The target is a BlaI/MecI/CopY family transcriptional regulator from Alphaproteobacteria, possibly a single domain of it. Its binding site is a largely hydrophobic surface of helices and flanking loops, approached here by a 69-residue helical minibinder. All structures and binding effects described below are computed, and none has been measured.

Target sequence: MTPLPNPPELILLKALWAHGDMPVRRLHDVCASDLGWSFSSTRKTIDRMADKGFVSVHKGSGPAKVSARVSKTTTLARMARAFFGQVLEVDGPLPATAFSGSRLLSDEELDELEGLLDLRDH

Starting binder: MISEEEIDRRILEAFLEIAKEEGVSEEVIEDVKEFFRKLSDEGDDPLSKFAYLYVFLWQQIQKERKEKR

The first mutant, p.Pro46Ala at the start of binder helix 3, is predicted to bind better. Proline only touches the target's Ala98, whereas alanine also reaches Phe84 and forms a backbone hydrogen bond with Ala98, plausibly using the amide hydrogen that proline lacks. Binder Glu4 also gains a hydrogen bond to target Thr97. Ala46 is kept.

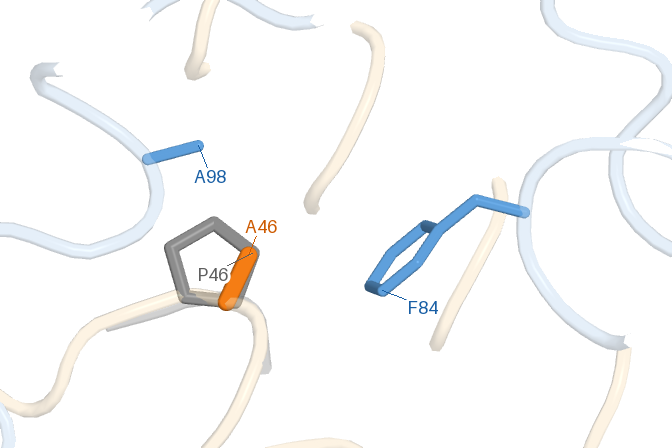
p.Pro46Ala beside target Phe84 and Ala98, with the old side chain gray, the new one orange and target residues blue. Here and below, any dashes link polar atoms that lie close in one sampled model; the description keeps to bonds found in a majority of the models.

With p.Ile11Val in helix 1 and p.Asp44Lys and p.Asp45Leu in the loop before helix 3, the modelled interface deteriorates sharply, leaving no reliable pose. Binder Asp44 had formed a salt bridge with target Arg103, which lysine might repel, but the substitutions cannot be judged separately.

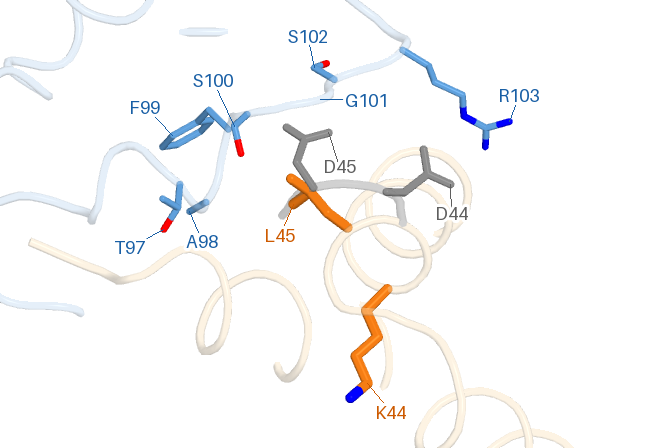
p.Asp44Lys and p.Asp45Leu, overlaid on the earlier pose, near target Phe99, Ser102 and Arg103.

The helix 3 mutant p.Tyr54Trp is predicted to bind far worse, and its placement is uncertain. Tyrosine hydrogen-bonds to the backbone of target Pro5 while nestling among Asn6, Pro7, Leu10 and Met79. Tryptophan is bulkier and lacks the hydroxyl, so it probably suits this niche poorly.

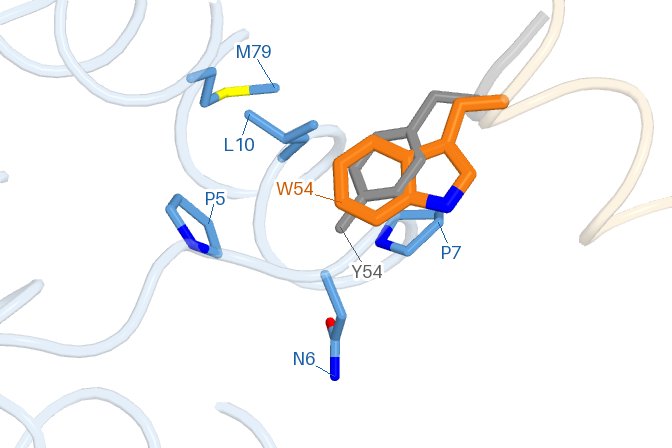
p.Tyr54Trp with target Pro5, Asn6, Pro7, Leu10 and Met79.

Combining p.Phe15Gly, p.Asp45Leu and p.Leu47Phe makes the modelled interface much worse, with no dependable arrangement. Glycine removes the ring that rested against target Phe83 and may destabilize helix 1, though either partner substitution could contribute.

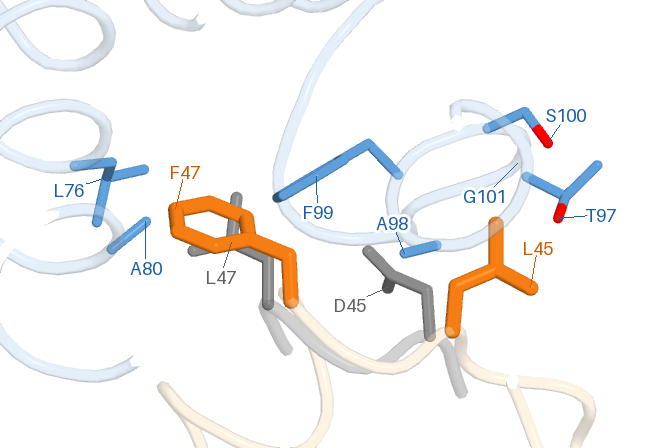
p.Asp45Leu and p.Leu47Phe near target Leu76, Ala80 and Phe99.

Next, p.Ile2Glu, p.Glu4Ser and p.Tyr54Met together are predicted to bind much worse, and the docking is unresolved. Near the binder's N terminus, Ile2 had touched target Val90 and Glu4 had bonded to Thr97. Methionine also cannot supply tyrosine's hydrogen bond, so several losses may be involved.

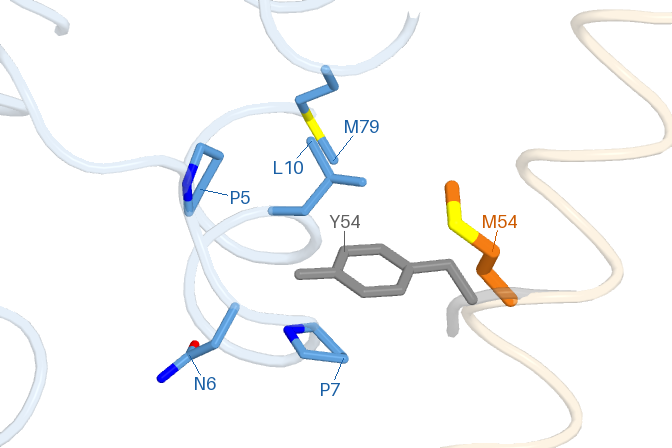
p.Tyr54Met, overlaid on the earlier pose, with target Pro5, Pro7 and Met79.

For p.Ile2Tyr, p.Glu4His and p.Ser48Tyr, the modelled interface deteriorates greatly, without a trustworthy pose. The small Ser48 in helix 3 had hydrogen-bonded to target Ser102. A tyrosine could crowd that loop, although the N-terminal changes cloud the interpretation.

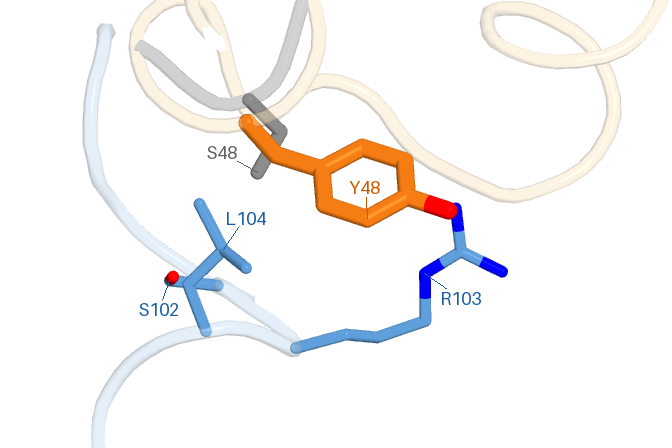
p.Ser48Tyr beside target Ser102, Arg103 and Leu104.

The mutant carrying p.Asp45Ser, p.Leu47Phe and p.Ser48Asp is predicted to bind better. Leu47 had touched the target's Phe99 and Leu104; phenylalanine settles among Leu76, Ala80, Phe99, Leu105 and Leu113, with a backbone hydrogen bond to Ala98. Asp48 keeps the bond to target Ser102 and adds one to the Arg103 backbone. Ser45 retains contact only with target Phe99, and Ala46 loses touch with Phe84. Fuller hydrophobic filling and extra polar anchoring may both help, and the whole set is carried forward.

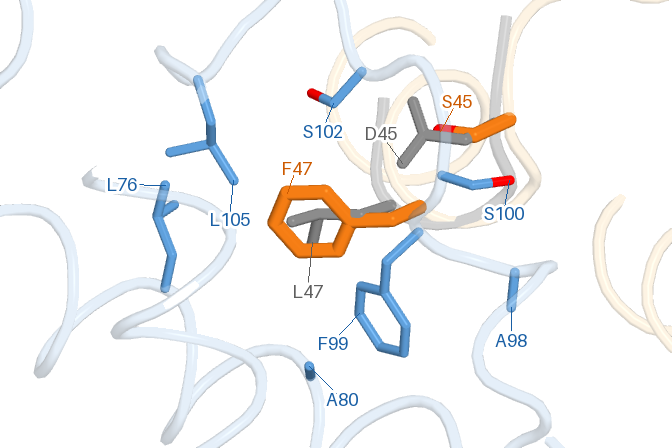
p.Leu47Phe and p.Asp45Ser with target Leu76, Ala80, Phe99, Ser102 and Leu105.

With p.Ile11Thr, the modelled interface improves. This helix 1 side chain exchanges contact with target Phe84 for contact with Phe83. The smaller threonine may sit more comfortably against these rings, but the contacts alone do not explain the gain. Thr11 stays.

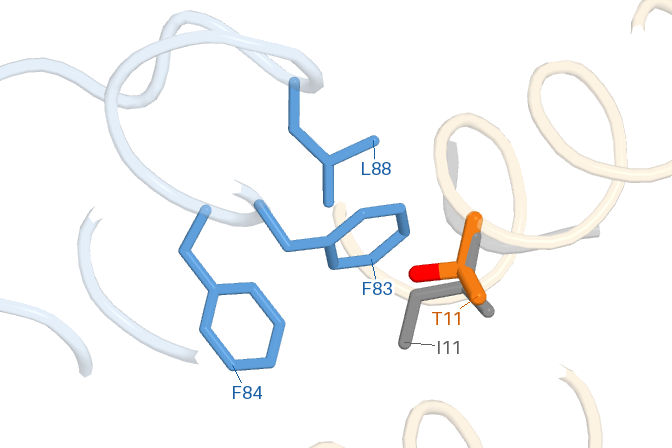
p.Ile11Thr near target Phe83, Phe84 and Leu88.

Also in helix 1, p.Ile7Trp is predicted to bind far worse than the best design so far. Isoleucine touches target Phe84 and Pro95, and tryptophan adds Leu88, Val90 and Leu94. More contact need not mean a better fit, and the large ring may be straining the space available.

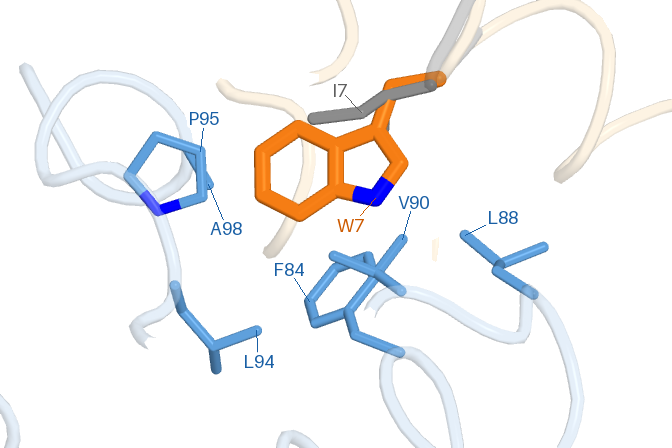
p.Ile7Trp among target Phe84, Leu88, Val90, Leu94 and Pro95.

The modelled interface deteriorates severely with p.Phe47Glu. The backbone bond to target Ala98 and the contact with Phe99 survive, but Leu76, Ala80 and Leu105 are no longer reached. Putting a carboxylate into this oily pocket probably costs both packing and favorable hydration.

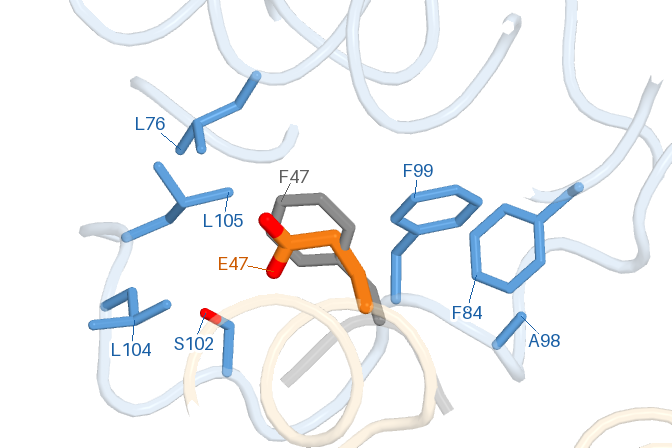
p.Phe47Glu with target Leu76, Ala98, Phe99 and Leu105.

Near the end of helix 3, p.Lys66Arg leaves predicted binding essentially unchanged. Both long, positively charged side chains hydrogen-bond to the backbone of target Gly36, so they appear interchangeable. Lysine remains.

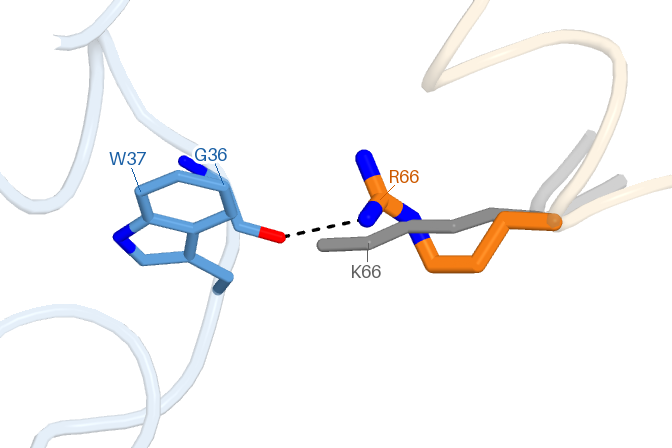
p.Lys66Arg beside target Gly36 and Trp37.

Restoring the original loop residue through p.Ser45Asp gives a mutant predicted to bind much worse. Serine touches only target Phe99, while aspartate also meets Ala98 and Ser102 and bonds to the backbones of Ser100 and Ser102. These contacts do not explain the decline; repulsion from the binder's Asp44 and newly acquired Asp48 is one possibility. The comparison does isolate serine as the preferred residue in this background.

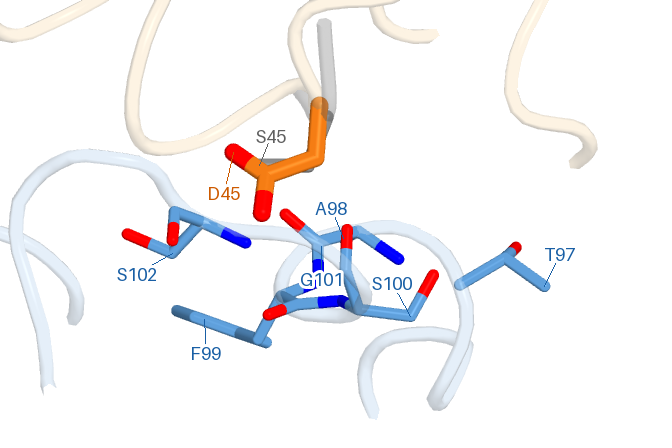
p.Ser45Asp along the target stretch from Thr97 to Ser102.

Under p.Glu4Asp, p.Tyr54Glu and p.Lys66His, the modelled interface becomes far worse. Asp4 still bonds to target Thr97, but His66 loses the link to Gly36, and Glu54 keeps only Pro7 among tyrosine's target partners. The loss at position 54 is a likely contributor, consistent with the other replacements there.

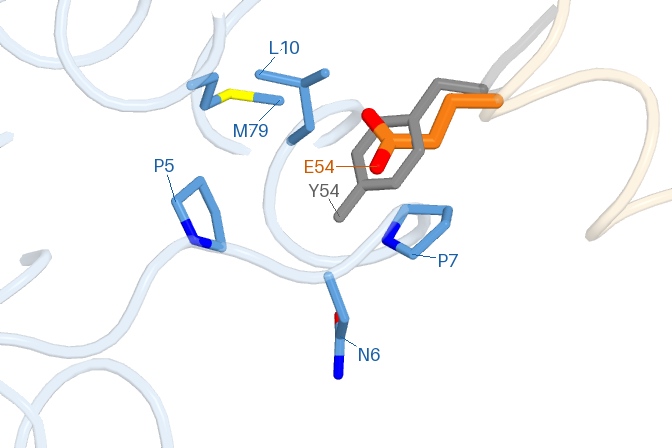
p.Tyr54Glu with target Pro5, Pro7, Leu10 and Met79.

The combination of p.Arg10Val, p.Thr11Trp and p.Tyr52Trp is predicted to bind far worse, and no convincing pose emerges. In helix 1, valine cannot reproduce arginine's hydrogen bond to the target's Leu88 backbone, and Trp11 may crowd Phe83. Position 52, in helix 3 beside target Leu104, also grows, so the cause is uncertain.

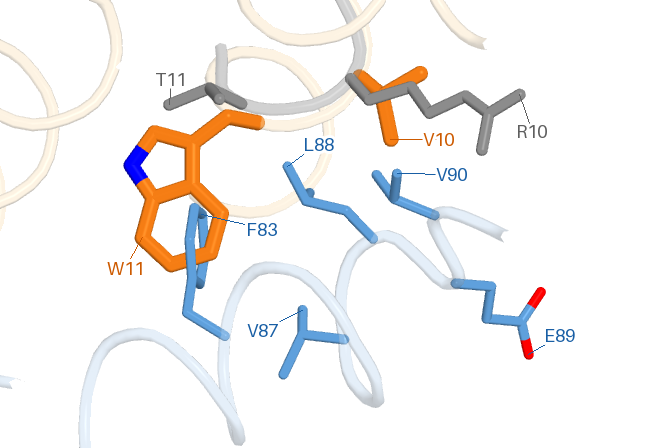
p.Thr11Trp and p.Arg10Val, overlaid on the earlier pose, near target Phe83, Val87 and Leu88.

The modelled interface improves with p.Ala51Ile in helix 3. Alanine only grazes target Leu104, whereas isoleucine lies against Leu10, Met79 and Leu104, apparently filling a hydrophobic gap. Ile51 joins the best design so far.

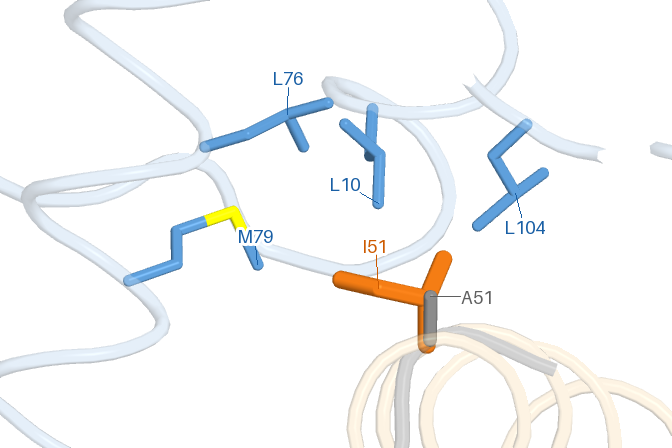
p.Ala51Ile among target Leu10, Leu76, Met79 and Leu104.

With p.Ile7Leu, predicted binding stays about the same. Leucine preserves the contacts with target Phe84 and Pro95 and adds Leu94, while binder Met1 and Ala14 pick up target Leu94 and Phe83, respectively. A similarly sized aliphatic side chain seems to serve equally well, and isoleucine is retained.

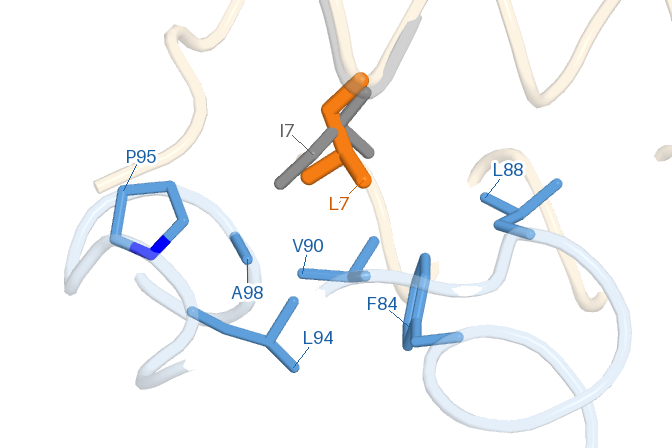
p.Ile7Leu with target Phe84, Leu94 and Pro95.

The mutant with p.Met1Ser, p.Val24Gly and p.Tyr52Asn is predicted to bind better. Ser1 gives up methionine's contacts with target Pro93 and Pro95, loop position 24 has no stable target partner before or after, and Asn52 only brushes Leu104, which tyrosine had leaned on. Elsewhere, binder Ala14 gains target Phe83 and Phe50 gains Phe84, while Ile51 loses Leu10. A subtle reseating is possible, but these contacts do not clearly explain the improvement or credit any one substitution. All three are kept.

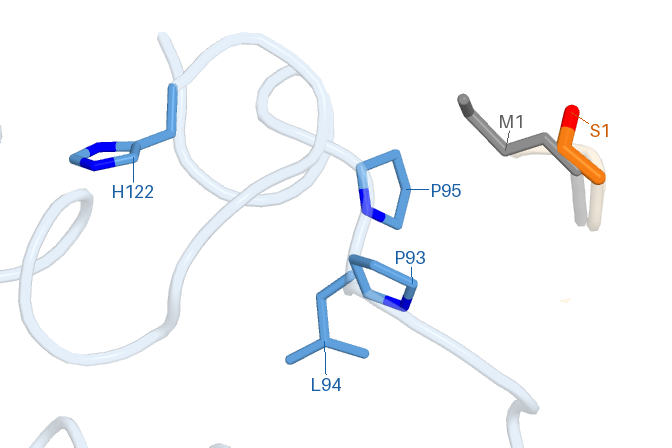
p.Met1Ser near target Pro93, Leu94 and Pro95.

This mutant is the best design overall, predicted to bind far better than the starting one, with a confidently modelled interface.

Final binder: SISEEEIDRRTLEAFLEIAKEEGGSEEVIEDVKEFFRKLSDEGDSAFDKFINLYVFLWQQIQKERKEKR

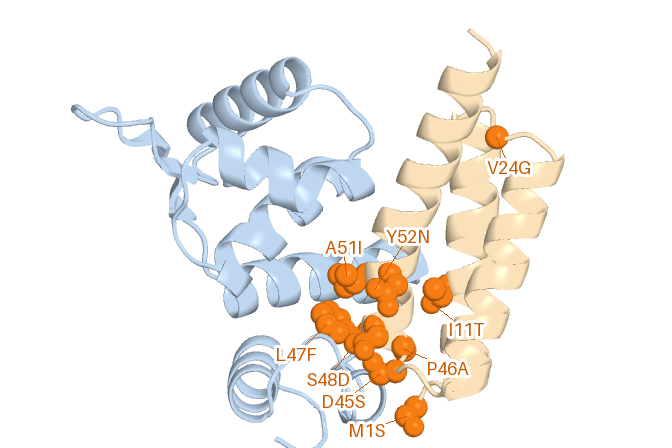
The final complex, with the target pale blue, the binder pale orange and side chains that differ from the start as orange spheres.

The predictions favor a hydrophobic core along binder helix 3: phenylalanine at 47 in the pocket by target Leu76 and Phe99, isoleucine at 51 against Leu104, and tyrosine at 54 bonding to the Pro5 backbone. Binder Phe50 and Trp58 extend this surface, though neither was varied. On helix 1, they favor a medium aliphatic residue at 7 and threonine at 11, facing the target's Phe84 and Phe83.

Around the target's Ala98 to Arg103 stretch, the preferred binder has serine at 45, a free backbone amide at 46, and aspartates at 44 and 48, although the aspartates were never tested alone. Binder Arg10 and lysine or arginine at 66 supply hydrogen bonds to the target backbone. The predictions argue against tryptophan at 7, replacing Tyr54, a negative charge at 47, and aspartate at 45 alongside Asp48.